Designing a minibinder against the molybdopterin synthase catalytic subunit

The target is the molybdopterin synthase catalytic subunit from Planctomycetota: MSVLIRISSGPLSSERLPHVLNPAPAASLQAPARKSQSNSSSDHAENISAPAMQQVGATVVFEGVVRANEAGRLIRALSYEAYEPMATNSLTELARDILCKHALIAITVEHSRGEVAAGERSFRLAIDCAHRKEALAAMDEFIDRMKRDVPIWKSPIYI

The starting binder is: GKSREEMLAEIQIYADFIEKRIDELEAMLEADPDSEEIRNALKATRELLEELEELKKQPSDDPEGLKQAVKEIFRQAKQILKSVMGGGSF

Predicted starting complex, target first:
Amino acid sequence: MSVLIRISSGPLSSERLPHVLNPAPAASLQAPARKSQSNSSSDHAENISAPAMQQVGATVVFEGVVRANEAGRLIRALSYEAYEPMATNSLTELARDILCKHALIAITVEHSRGEVAAGERSFRLAIDCAHRKEALAAMDEFIDRMKRDVPIWKSPIYI
Amino acid sequence: GKSREEMLAEIQIYADFIEKRIDELEAMLEADPDSEEIRNALKATRELLEELEELKKQPSDDPEGLKQAVKEIFRQAKQILKSVMGGGSF
């Protein structure tokens, strides 16, 4: 079971973040969860075993795309402010809670900071689970709680 | 366990968020002085900042309780601000 969080500058790529796999157990340095911060990103990454990934029967992916319209006005972009370290820590805590509550195998969360143009991706949530029902329920709960509680603020940039 | 210094630094980051939003509300009210919606949001947001500053003064015998109180202030601030200045969902 693992959590992977990345907050990064600009729009998300088309490909989701790959899982961080454990090396062979006898030779491994068992790394604790890591945080890294740079001018462009902030991370929390936990390793997952290949046997755990072999138990996945459903993966659900949600992508948040910036619409060209915000509250009835045309926009060029959204500007996201992420208040670190609390943004990464809050996403990590939420992900761990949801993962435990719904018995998920893995959660991967990607969120933009800075400017994201209309039509581009600002958010990706991937949930790996044995079965789809738990994954779909976890998806809905995670998004509601994230928008309520996580210290990421968005502002429109109008045409 | 977080140190008191780390907890105060986190509270200050939330205070900085709220202060920036207050500056934006003040500019919005200046541009639309008759807006009761903006005026009410500004008053409520200022009250939340005062609550947050009071939390900074308290000894931290219950760090989880303090953390939850700060998160609640932030959640309330986001709710107020969404109604007058935040955009829709992605």

All structures and outcomes here come from computer predictions, not from measurements.

Q: What does G to N at binder position 87 do? This loop glycine makes a backbone hydrogen bond to the target's E70.

A: Predicted affinity is about the same, so the starting design stays. The asparagine rests against the target's K154 instead, perhaps trading one modest contact for another.

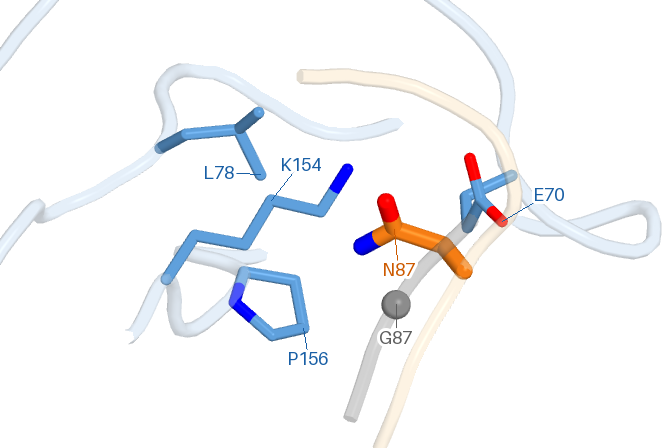
G to N at position 87 near the target's E70, L78, K154 and P156, with the old residue gray, the new one orange and the target's residues blue. Only one of the repeated predictions is pictured each time, with dashes for its possible hydrogen bonds; only those that persist from model to model count as bonds in the text.

Q: How do F to L at position 74 and K to Q at position 78 fare together? In the binder's third helix, F74 lies against the target's V150 and P151. K78 touches the target's W153 and hydrogen-bonds to the backbone of K147, V150 and I152.

A: The candidate comes out far behind in the prediction. The leucine meets the target's M86 instead, and the glutamine keeps only the V150 bond and the W153 contact. Either substitution could be responsible.

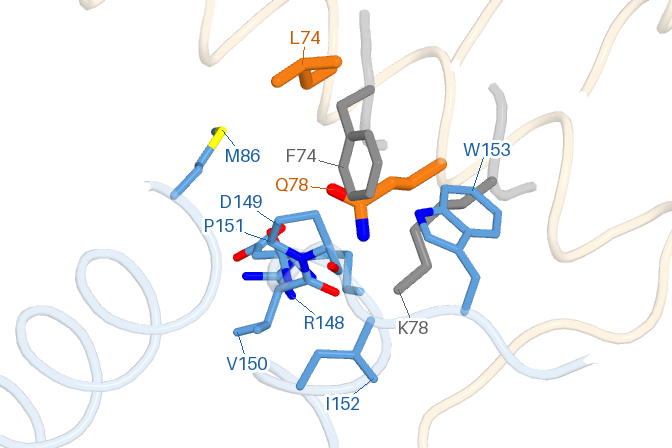
F to L at position 74 and K to Q at position 78, with the target's M86 and R148 through W153.

Q: What if K to Q at position 78 is paired with I to F at position 13? I13, in the binder's first helix, touches the target's Y83 and M86, while K78 holds the target backbone.

A: This is far inferior by the score, and neither is kept. The phenylalanine meets the target's P85 and M86, and the glutamine bonds only to the backbone of R148. Both pairings remove the lysine, which casts suspicion on that change without isolating it.

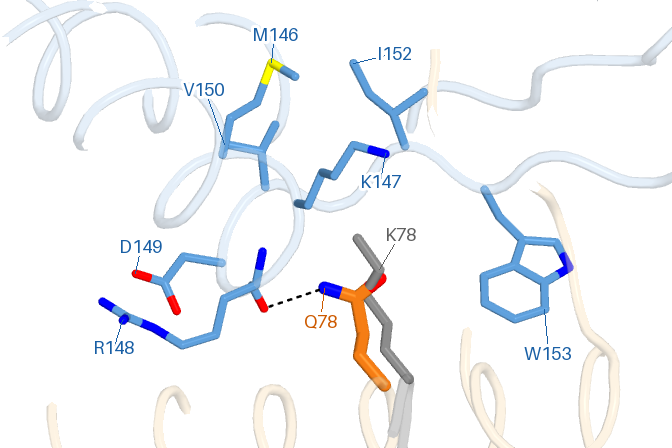
K to Q at position 78, with the target's M146 through V150, I152 and W153.

Q: What about Y to H at position 14? This first-helix tyrosine sits against the target's M86 and P151.

A: Predicted affinity is lower, so the tyrosine stays. Histidine keeps M86 but loses P151, and some hydrogen bonds from the binder's K78, G87 and G88 disappear. The smaller, more polar ring probably fills this nonpolar patch less well.

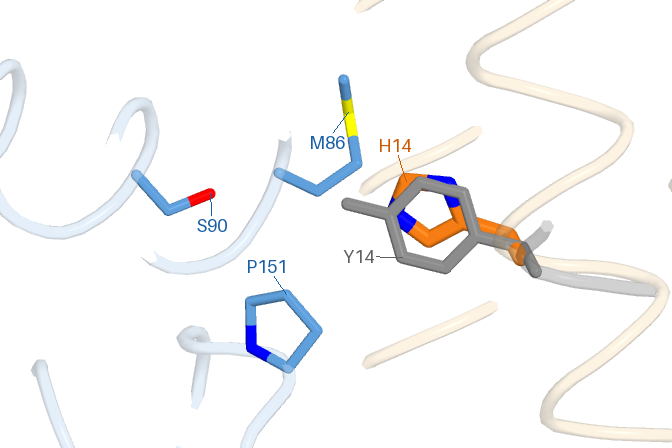
Y to H at position 14, with the target's M86, S90 and P151.

Q: What follows from K to E at position 78, where the lysine bonds to the backbone of the target's K147, V150 and I152?

A: The substitution is computed to be strongly unfavorable and is dropped. The prediction cannot place the binder with confidence. Backbone carbonyl oxygens welcome lysine's positive, hydrogen-donating tip, whereas glutamate would likely repel them. Neutral glutamine would be only a partial replacement.

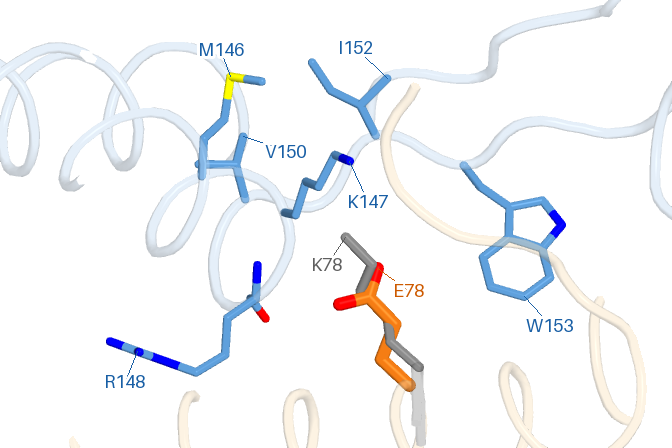
K to E at position 78, with the target's M146, K147, R148, V150, I152 and W153.

Q: How does F to L at position 74 do alone, replacing the ring that lies against the target's V150 and P151?

A: It falls far behind in the prediction and is discarded. The leucine makes no lasting contact, and the binder's K78 loses the target's I152 and W153. The phenylalanine seems both to cover this surface and to help seat the lysine.

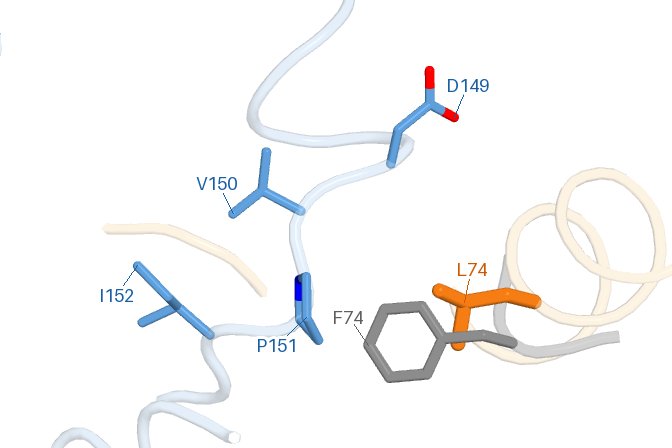
F to L at position 74, with the target's D149, V150, P151 and I152.

Q: What happens with R to P at position 75? This third-helix arginine lies against the target's R148.

A: Predicted affinity is much higher, and this becomes the best design so far. The proline touches the target's R148 and D149. Removing a positive charge beside R148 may help, though the small change in contacts hardly explains so large a gain.

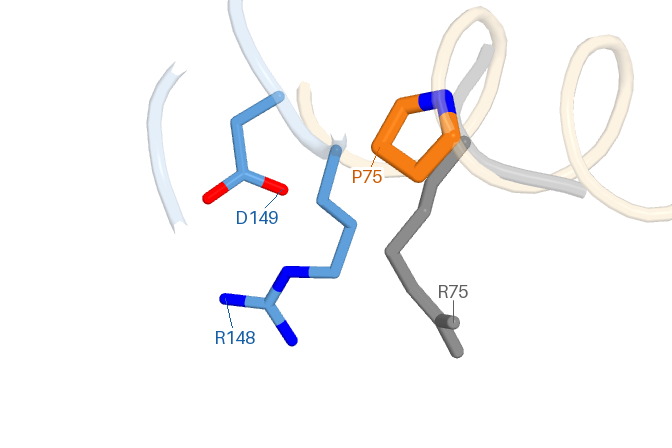
R to P at position 75, with the target's R148 and D149.

Q: With P75 in place, what does F to M at position 17 do? This first-helix ring contacts the target's Y83 and W153.

A: The candidate is far inferior by the score, so F17 stays. Methionine touches both residues and P151, but the binder shifts. The salt bridges from its R21 to the target's E81 and from its K71 to the target's E93 are lost. A rigid ring probably sets the docking position better than a flexible chain.

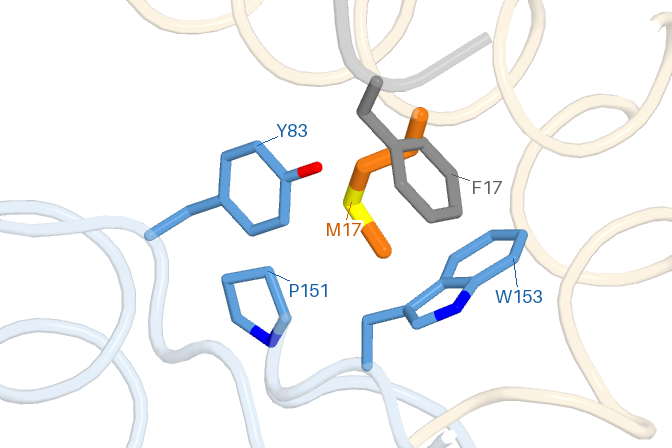
F to M at position 17, with the target's Y83, P151 and W153.

Q: What comes of L to Y at position 48 with G to N at position 87? L48, in the second helix, has no lasting target contact, and G87 now only grazes the target's E70, L78 and K154.

A: The pair comes out ahead in the prediction and joins P75 in the best design so far. Neither new side chain makes firm contact, but the binder's K82 gains a hydrogen bond to the backbone of the target's K147. The effect may be indirect, and neither substitution can be credited alone.

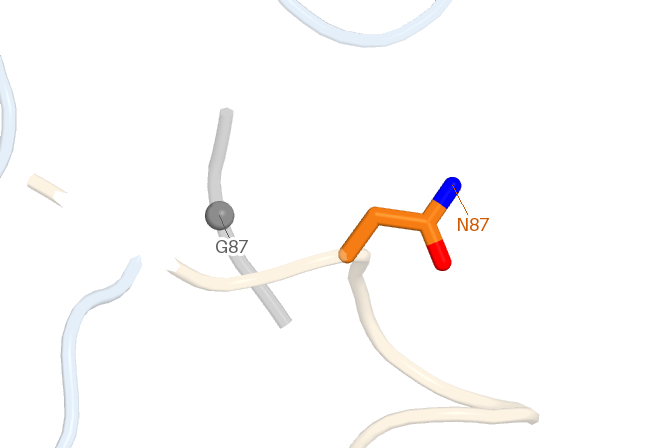
G to N at position 87, with the old binder laid onto the new pose and no target residue near enough to draw.

Q: What about K to M at position 82? Besides bonding to the target's K147, this third-helix lysine leans on W153.

A: Predicted affinity barely moves, and K82 stays. Methionine keeps the W153 contact, while the binder's G88 picks up a bond to K147. The lysine's own bond appears dispensable.

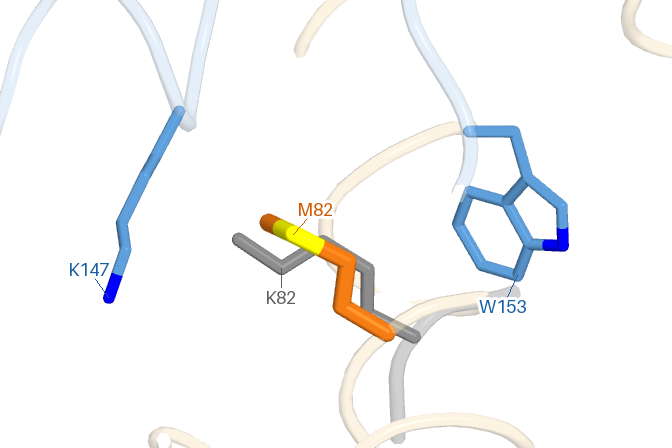
K to M at position 82, with the target's K147 and W153.

Q: What does the reversal, P to R at position 75, do where the proline touches the target's R148?

A: It is about level by the score, and P75 stays. The arginine brings like charges together at R148, while the binder's F74 and N87 gain contacts that may compensate. Proline's earlier advantage seems to depend on the rest of the sequence.

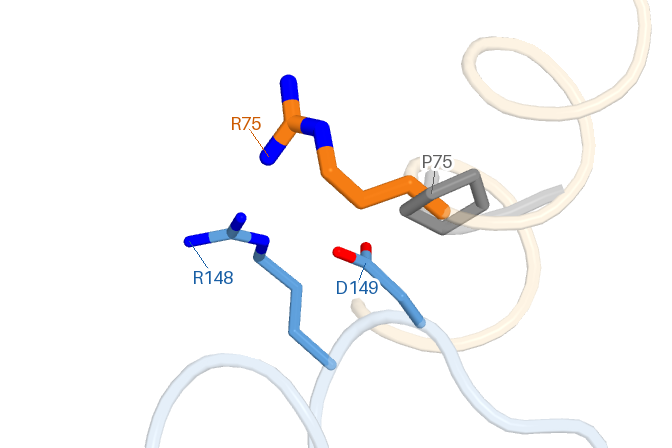
P to R at position 75, with the target's R148 and D149.

Q: How does G to L at position 88 fare? This loop glycine only brushes the target's K147 and K154.

A: It is computed to be roughly neutral and is not kept. Leucine reaches the target's E70, K154, S155 and P156, with a backbone bond to K154. Added contact with this largely polar patch apparently brings little.

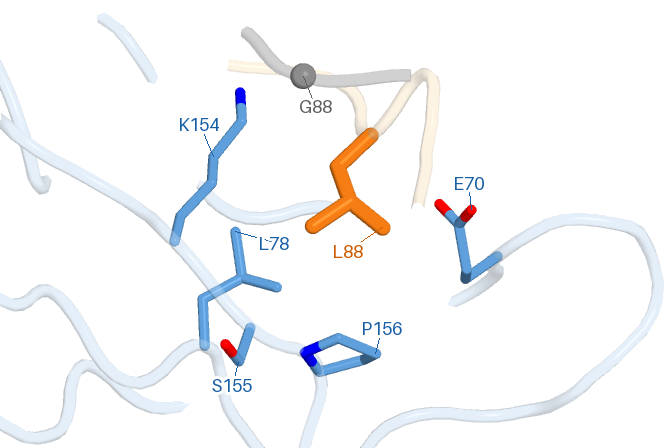
G to L at position 88, with the target's E70, L78, K154, S155 and P156.

Q: And I to V at position 13, where the isoleucine now touches the target's Y83, P85 and M86?

A: The two designs come out about even in the prediction, so I13 remains. Valine keeps Y83 and M86 and exchanges P85 for E84, suggesting that either branched side chain suffices.

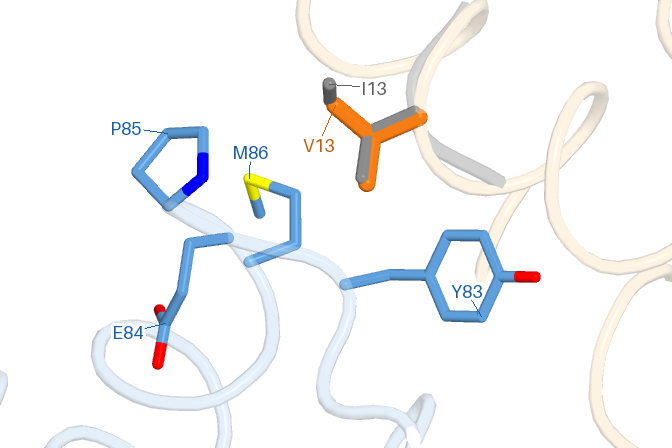
I to V at position 13, with the target's Y83, E84, P85 and M86.

Q: What if I to V at position 13 and P to R at position 75 are combined? The old residues touch the target's Y83, P85 and M86, and its R148, respectively.

A: Predicted affinity is essentially unchanged, and neither is adopted. Valine sits as it does alone. The arginine adds a salt bridge to the target's D149, which may offset repulsion from R148.

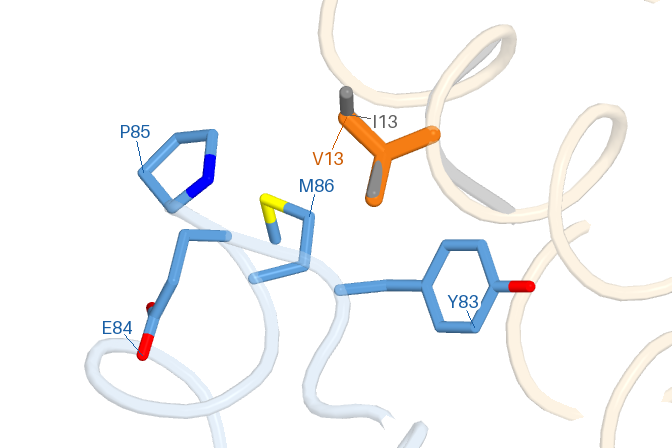
I to V at position 13 in the combined candidate, with the target's Y83 through M86.

Q: What results from F to W at position 74 with G to P at position 88? F74 now lies against the target's D149 and P151, and G88 skims its K147 and K154.

A: The pair is computed to be highly unfavorable and is dropped. Tryptophan adds packing and a hydrogen bond at the target's V150, and proline meets its E70, L78 and K154. However, the binder's I13, D16 and F17 lose contacts. The larger ring may displace the first helix, or proline may constrain the loop.

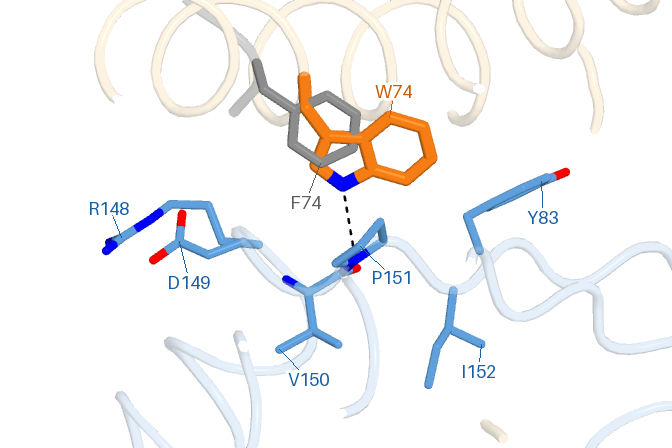
F to W at position 74, with the target's Y83 and R148 through I152.

The best design overall carries L to Y at position 48, R to P at position 75 and G to N at position 87, and its predicted affinity is far above the starting design's: GKSREEMLAEIQIYADFIEKRIDELEAMLEADPDSEEIRNALKATREYLEELEELKKQPSDDPEGLKQAVKEIFPQAKQILKSVMGNGSF

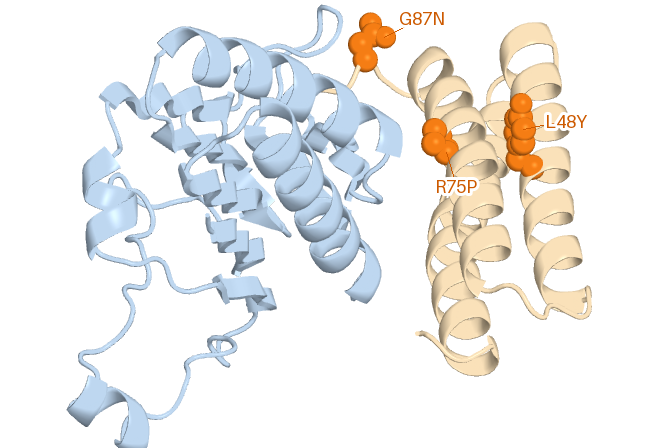
The final complex, with the target pale blue, the binder pale orange and the side chains that differ from the start as orange spheres.

The predictions favor a binder with lysine at position 78, bonding to the backbone of the target's K147, V150 and I152. Around it they favor aromatic rings: Y14 against the target's M86 and P151, F17 against its Y83 and W153, and F74 beside its P151. The modelled interface also includes the binder's F90 in a largely nonpolar pocket around the target's F62, F123 and M146, and salt bridges from the binder's K20 and R21 to the target's E81 and from its K67 and K71 to the target's E93, though none of these positions is varied.

Binder positions 13, 75, 82, 87 and 88 tolerate some alternatives, with proline at 75 helping in one setting and tying in another. The predictions argue against a negative charge at position 78, against smaller or more flexible replacements for the rings at 14, 17 and 74, and against assuming that extra contacts make a better design.